# Mutating a minibinder against a HAMP domain-containing histidine kinase

The target was a HAMP domain-containing histidine kinase from Myxococcaceae.

Target sequence: MNAVGGTQASEQRQAPVHGRATGLMPVDSPDVLRVDVTEVVGGAVELLSATRRLRGVQVSLELPEDPVPANVSHRRLQQVLLLLLAHAADASNGQGVRVVVDSADDFGDLPPRFQVQVAGASLSARELQAVFLSPMLVGPLHRKLARARELTESMGGTLEVASSAVAGITVTVELPAPGMSSW

Starting binder sequence: DKYFLMFLLELGVEHIDTKYKGNPRKKKAALESYGKIFKKYATPAQAKQMERVQKEINEVLAEYDEAIKEQEQ

Computed backbone of the complex, before any changes:
Amino acid sequence: MNAVGGTQASEQRQAPVHGRATGLMPVDSPDVLRVDVTEVVGGAVELLSATRRLRGVQVSLELPEDPVPANVSHRRLQQVLLLLLAHAADASNGQGVRVVVDSADDFGDLPPRFQVQVAGASLSARELQAVFLSPMLVGPLHRKLARARELTESMGGTLEVASSAVAGITVTVELPAPGMSSW
Amino acid sequence: DKYFLMFLLELGVEHIDTKYKGNPRKKKAALESYGKIFKKYATPAQAKQMERVQKEINEVLAEYDEAIKEQEQ
Repeated sequence: MNAVGGTQASEQRQAPVHGRATGLMPVDSPDVLRVDVTEVVGGAVELLSATRRLRGVQVSLELPEDPVPANVSHRRLQQVLLLLLAHAADASNGQGVRVVVDSADDFGDLPPRFQVQVAGASLSARELQAVFLSPMLVGPLHRKLARARELTESMGGTLEVASSAVAGITVTVELPAPGMSSW
Repeated sequence: DKYFLMFLLELGVEHIDTKYKGNPRKKKAALESYGKIFKKYATPAQAKQMERVQKEINEVLAEYDEAIKEQEQ
């Protein structure tokens, strides 16, 4: 049976799809432990846009059409994304920020995966090493990546950072594989 | 931190402090503007969290006011 999604080809944009997060989350909402990674990404961009954190920064989203399930804390994944997007915005220097979410594995065997990319920016080898230190030991410029790594690991995921002259800075996050029964 | 609005405030203050390093007048104006965003979008259910957010904003604004006095003496 075909999923109802409307006219997908005519709306193929890198801009955010209309998400449900148009403002701040209620403070009394319970944290949920099952998320759609695409919705959490869209919501994080909307929150940072609403708070003017992304002013002057071009943000493109490459999201799959279908949900990308992950069995992780919504609050923690949201915080990882906010830290990564804030870092990327600071590093962008007018280039741009691109967020790519990989399509879900049909059987839940592969880790959900996304990347935050900043073209035209770079990190030195010393700065790359700082990502893996305790956030308490890292200066303010690199603390957001170290905090994001620590939070990602607390969810059972992995965070990697690469830097090259061609690709710029790429932060890759993998989350625990959700399994077929978890969806 | 237990509350998501406080996390967002922390990110915003860090940004303001970095963007306007050495210019506490611009930091003050930016934080006042940022604070209005929280009030505009806060729901009634968020009132206690907004009280905490506003208290922290006021404390940071006081630090900016002190920096302004020192810079302009």

All structures and binding outcomes here were predicted by modelling the two proteins together, and none was measured.

## Round 1: H15Y

H15, in the binder's first helix, lay against target R53 and formed a hydrogen bond with it. H15Y was predicted to be highly unfavorable for binding, so the starting design remained the incumbent. The variant could not be placed reliably on the target. Tyrosine can also form hydrogen bonds, but its greater length may have suited the space beside R53 poorly.

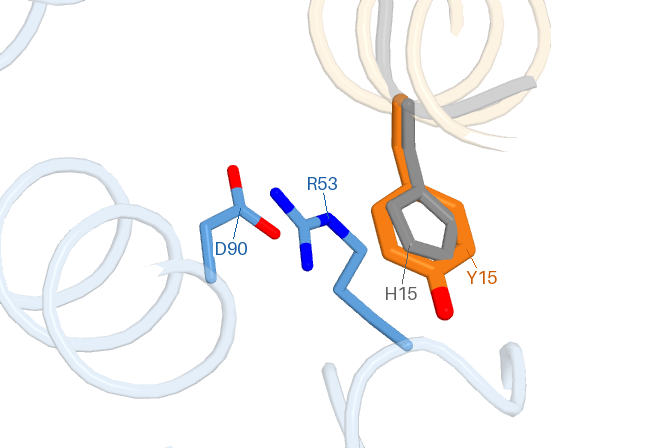
H15Y overlaid on the earlier design's pose, with the old side chain in gray, the new one in orange, and target R53 and D90 in blue. Only one of the repeated predictions is pictured each time, with dashes for its possible hydrogen bonds; a bond that most other predictions lack is treated as absent in the text.

## Round 2: I37V/Q49D

I37, in the binder's second helix, rested on target T51 and R52, while Q49, in its third, had no consistent partner. The predicted outcome for I37V/Q49D was essentially no change in affinity, and the incumbent stayed.

The shorter V37 kept T51 but lost R52. D49 reached target V27, although its negative charge lay near that of target D28. These gains and losses may have cancelled, or each may have mattered little.

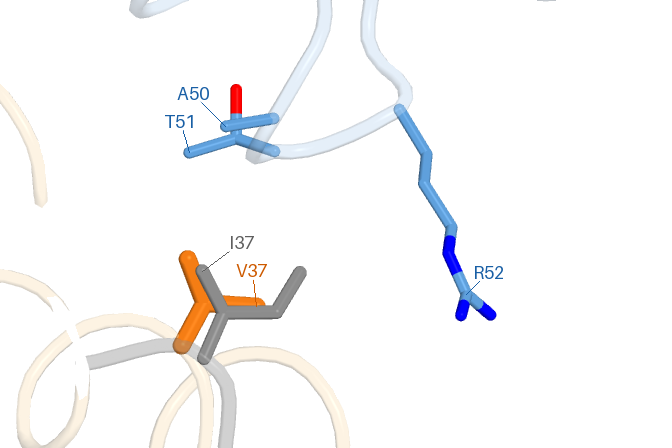
I37V beside target A50, T51 and R52.

## Round 3: F38L

F38, in the binder's second helix, packed against target L24. The F38L variant was predicted to bind more strongly than the incumbent, and it took that design's place.

L38 made no lasting contact with the target, but the binder shifted and its Y41 met target L47. Replacing a rigid ring with a smaller hydrophobic side chain may have let the neighboring surface fit better.

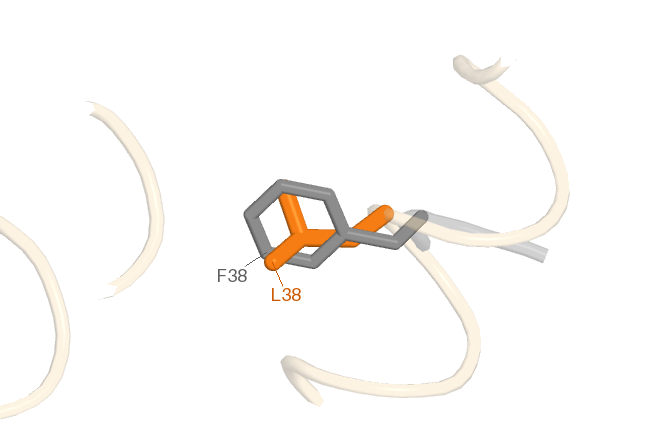
F38L, with the old binder overlaid on the new pose and no target residue near enough to draw.

## Round 4: K2I/F7V

K2, in the binder's opening loop, had no regular target contact, whereas F7, in its first helix, lay across target Q79, L82 and L83. K2I/F7V was computed to be unfavorable for binding and was dropped.

No dependable bound arrangement emerged. Valine was probably too short to cover the largely nonpolar patch under the ring, although the two mutations' effects could not be separated.

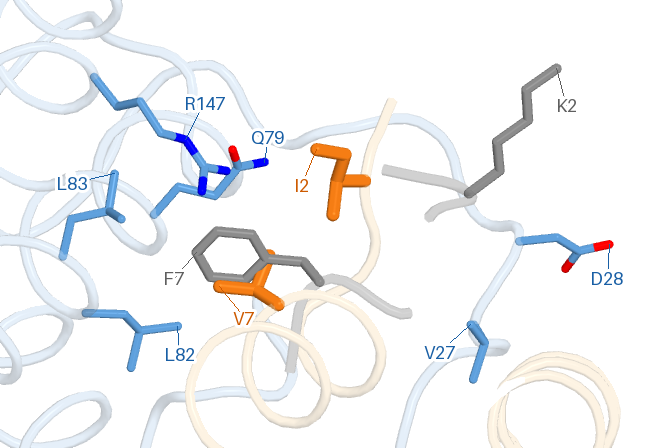
K2I/F7V with target V27, D28, Q79, L82, L83 and R147.

## Round 5: K40Y

K40, in the binder's second helix, did not consistently touch the target. For K40Y, the prediction was a loss of affinity, so lysine stayed. The binder moved, but Y40 found no stable partner either, and the contacts did not explain the loss.

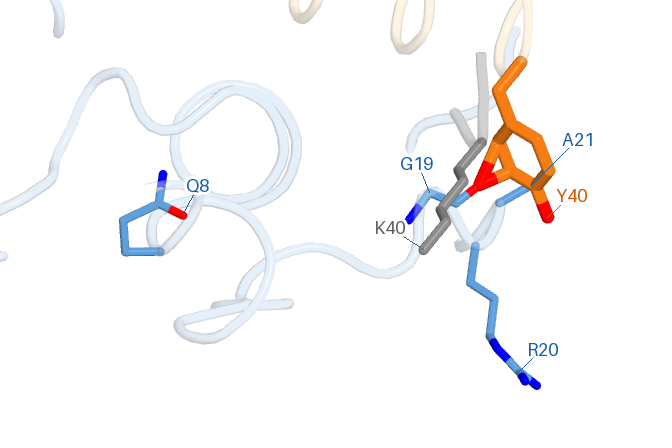
K40Y with target Q8, G19, R20 and A21.

## Round 6: F7N/A45I

Binder F7 covered target Q79, L82 and L83, while binder A45, in the loop after the second helix, had no persistent contact. In the models, the F7N/A45I variant seemed to bind far less strongly than the incumbent, and it was set aside.

Its position on the target was uncertain. A small, polar asparagine would be a poor match for two leucines, making F7N the likelier cause, though A45I could have contributed.

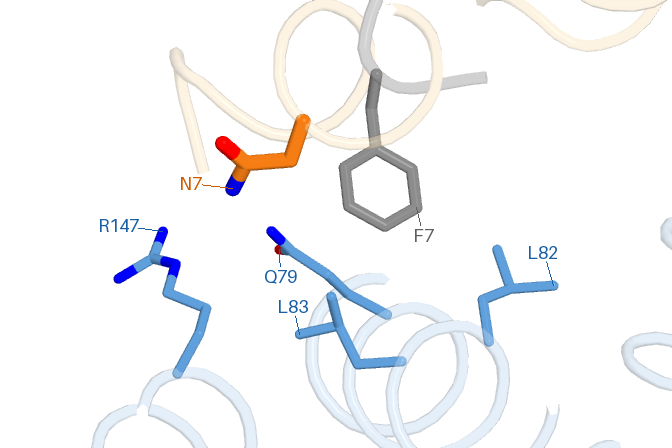
F7N with target Q79, L82, L83 and R147.

## Round 7: K2N

K2 sat in the binder's opening loop without a regular partner on the target. K2N was predicted to be unfavorable for binding and was not kept.

N2 also lacked a partner, while a shift brought binder Y41 against target A50. That added contact did not account for the loss. One possibility was that lysine had offered a longer-range attraction to target D28.

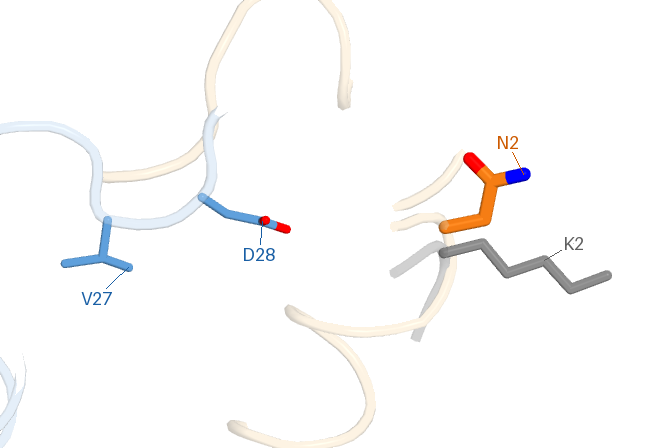
K2N near target V27 and D28.

## Round 8: Y3H/K40Y

Neither Y3, in the binder's opening loop, nor K40, in its second helix, steadily engaged the target. The computed outcome for Y3H/K40Y was a loss of affinity, leaving the incumbent in place.

The pose changed, with H3 grazing target D28 and Y40 still unengaged. K40Y had been unfavorable alone and may have been enough to cause this result, so the effect of Y3H remained unclear.

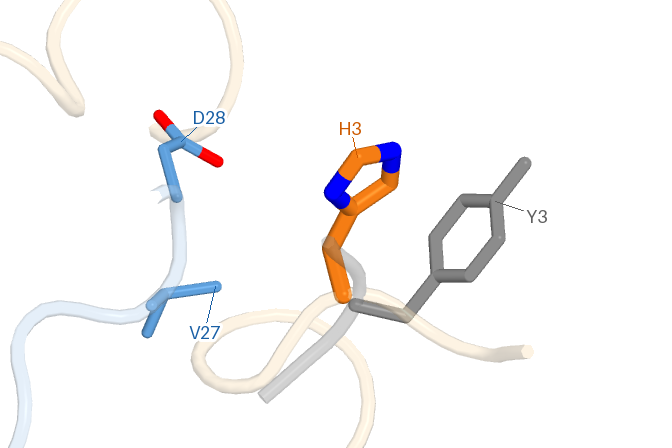
Y3H near target V27 and D28.

## Round 9: T43F

T43, in the loop after the binder's second helix, made no sustained target contact. The T43F variant was predicted to bind much less strongly than the incumbent and was discarded.

There was no reliable complex from which to read contacts. Threonine just ahead of a helix often caps it with a hydrogen bond, which phenylalanine's side chain cannot make, so the mutation may have disturbed the binder's own fold.

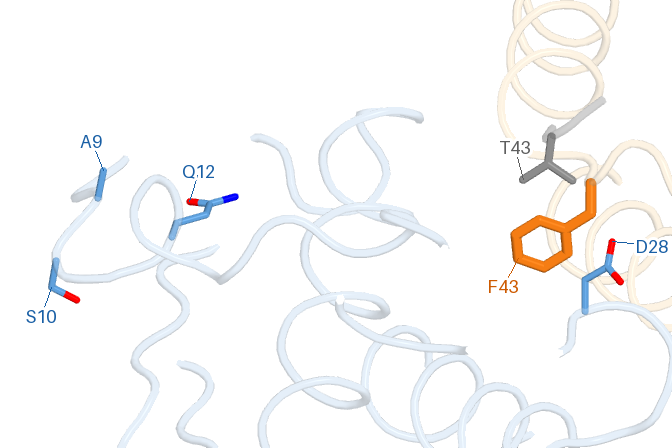
T43F with target A9, S10, Q12 and D28.

## Round 10: Y34F

Y34, in the binder's second helix, only brushed target T51 in the incumbent. Y34F was modelled as strongly unfavorable for binding, and tyrosine was retained.

The variant had no well-defined placement, although it lacked only a hydroxyl group. That group may have helped to position the ring, but the light contact with T51 did not explain so large an effect.

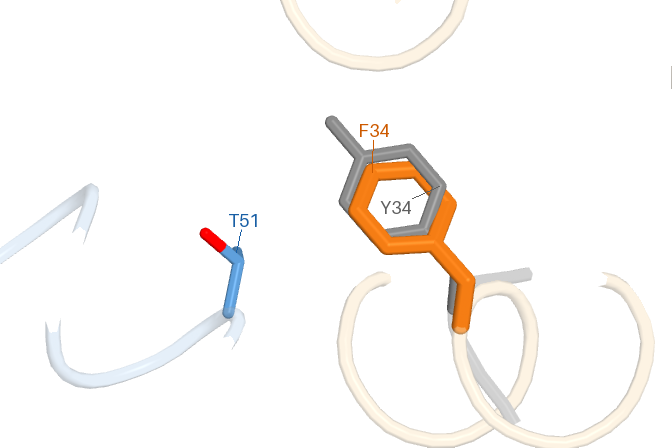
Y34F beside target T51.

## Round 11: F4L

F4, at the start of the binder's first helix, packed against target L47, Q78 and L82. The predicted outcome for F4L was a large gain of affinity, and the incumbent became F4L/F38L.

L4 kept only the contact with L47. The binder settled differently, however, and its Y41 gained packing against target A50 and T51. The compact, branched leucine may have allowed the second helix to sit better, outweighing the contacts given up locally.

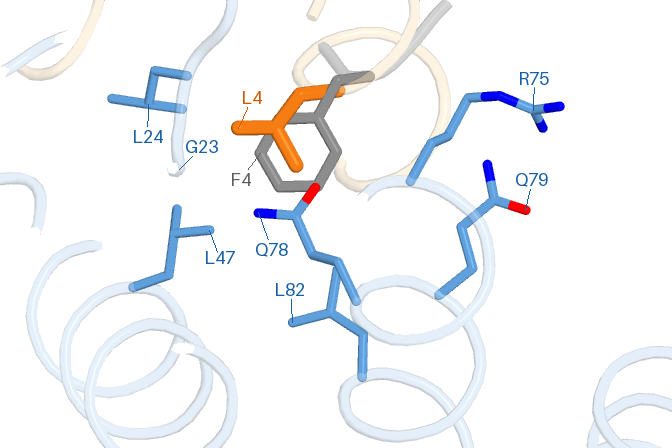
F4L among target residues including L24, L47, R75, Q78, Q79 and L82.

## Round 12: F7L

In the new incumbent, binder F7 still spanned target Q79, L82 and L83. The modelled F7L variant appeared to bind far less strongly and was not carried forward.

L7 held Q79 and L82 but lost L83. The binder shifted and its L11 picked up target A86 and K144, evidently without making up the difference. Together with the valine and asparagine variants, this single mutation suggested that the patch needed the breadth of an aromatic ring.

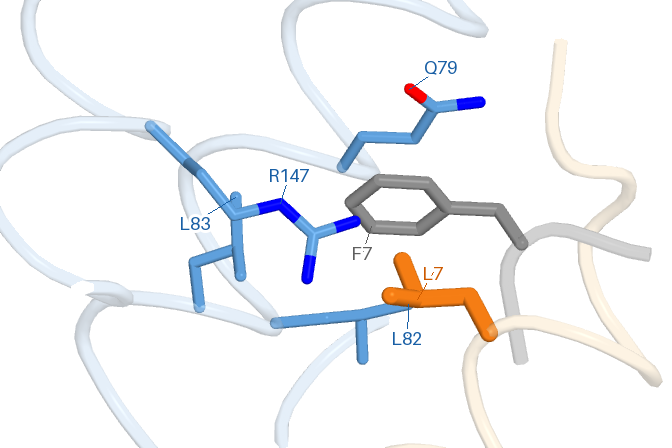
F7L with target Q79, L82, L83 and R147.

## Round 13: Y34M/P44V

Binder Y34 lightly touched target T51, while binder P44, in the loop after the second helix, had no lasting contact. Y34M/P44V was predicted to be unfavorable for binding, and the incumbent stood.

Neither new residue steadily engaged the target, and in the altered pose binder Y41 lost T51. Poorer packing around T51 was a plausible cause, but so was a looser loop without its proline.

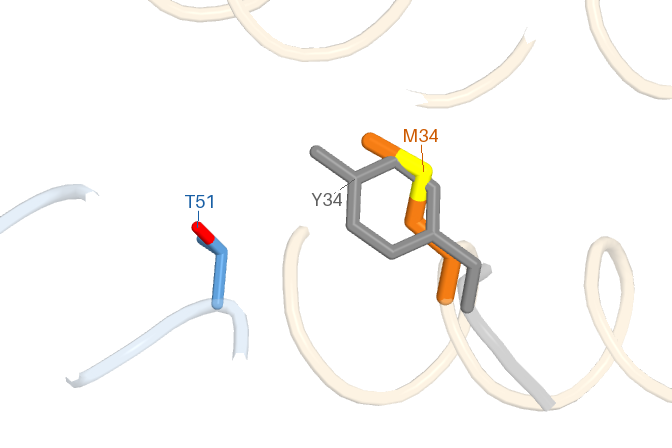
Y34M beside target T51.

## Round 14: L4M

L4, in the binder's first helix, rested on target L47. For L4M, the computed result was a loss of affinity, so leucine stayed.

The pose shifted, and M4 reached target L47, Q78 and L82, just as phenylalanine had. Both residues touched more of the target than leucine yet fared worse, suggesting that a longer side chain here interfered with the fit elsewhere.

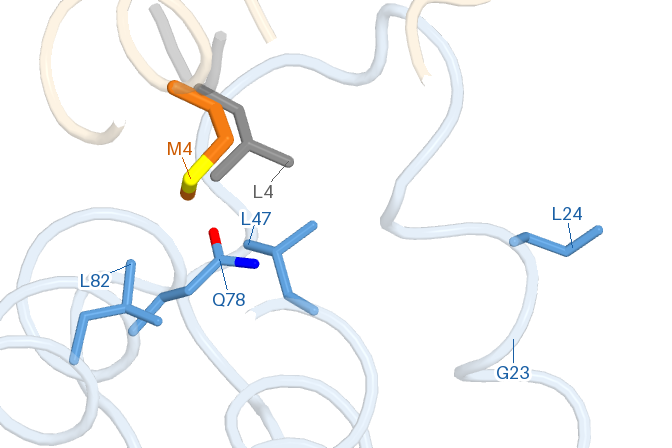
L4M with target G23, L24, L47, Q78 and L82.

## Round 15: E14I

E14, in the binder's first helix, made only glancing contact with target P140 and K144, although it had formed a salt bridge with K144 in the starting design. The E14I variant was expected to bind far less strongly than the incumbent and was rejected.

The binder moved, leaving I14 just within reach of target P140 and R147. Because K144 and R147 are both positively charged, the mutation probably removed a useful attraction and supplied little packing in return.

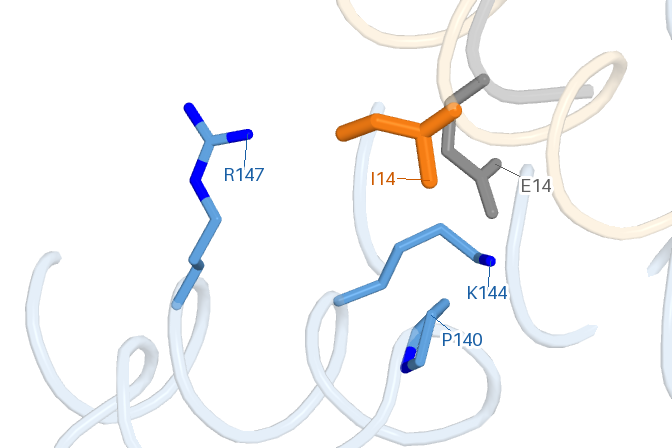
E14I with target P140, K144 and R147.

## Round 16: I37L/Y41I

Both positions lay in the binder's second helix, where I37 contacted target T51 and R52, and Y41 contacted target L47, A50 and T51. I37L/Y41I was predicted to be favorable for binding, and both mutations joined the incumbent.

L37 kept T51 and R52, while I41 only skimmed the tyrosine's former partners. As the pose adjusted, binder L11 gained a backbone hydrogen bond with target R53, and binder Y34 packed more fully against T51. The reshaped helix face may have allowed a closer fit nearby, but neither mutation could be credited alone.

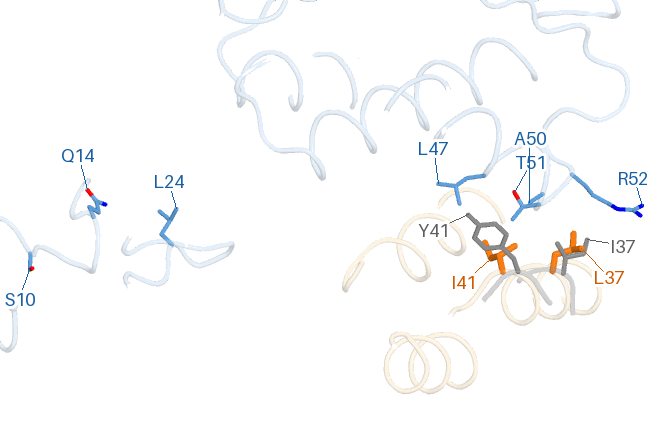
I37L/Y41I among target residues including L24, L47, A50, T51 and R52.

## The resulting design

The best design overall was F4L/I37L/F38L/Y41I. It was predicted to bind far more strongly than the starting design, and its interface was modelled with confidence.

Final binder sequence: DKYLLMFLLELGVEHIDTKYKGNPRKKKAALESYGKLLKKIATPAQAKQMERVQKEINEVLAEYDEAIKEQEQ

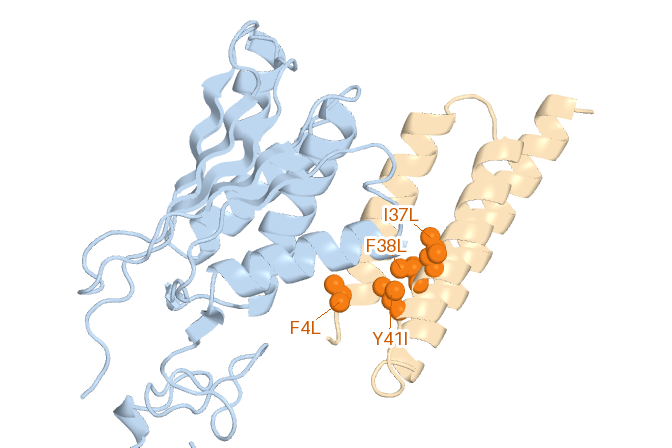
The whole final complex, with the target in pale blue, the binder in pale orange, and side chains that differ from the start as orange spheres.

## What the predictions favored

The binder's first helix carried most of the interface. The predictions favored a compact leucine at position 4 against target L47 and a broad phenylalanine at 7 across target Q79, L82 and L83, with binder L8 and L11 also meeting L82. Acidic residues suited the target's basic patch: binder E10 formed a salt bridge with target R147, and glutamate was much preferred to isoleucine at 14. Histidine was favored over tyrosine at 15, beside target R53. Binder Y3 and T18 added contacts with target R75 and L141, respectively.

On the second helix, the favored arrangement placed tyrosine at 34 against target T51 and leucine at 37 against target T51 and R52. Leucine was preferred to phenylalanine at 38, and isoleucine at 41 was favored in combination with L37.

The predictions argued against shrinking binder position 7, lengthening 4, removing the hydroxyl at 34 or making 14 hydrophobic. They also disfavored asparagine at 2 and aromatic residues at 40 and 43, although none of these positions had been in steady contact with the target. Overall, they favored keeping the ring at 7 and the polar groups at 14, 15 and 34, while trimming bulk at 4, 38 and, alongside L37, 41.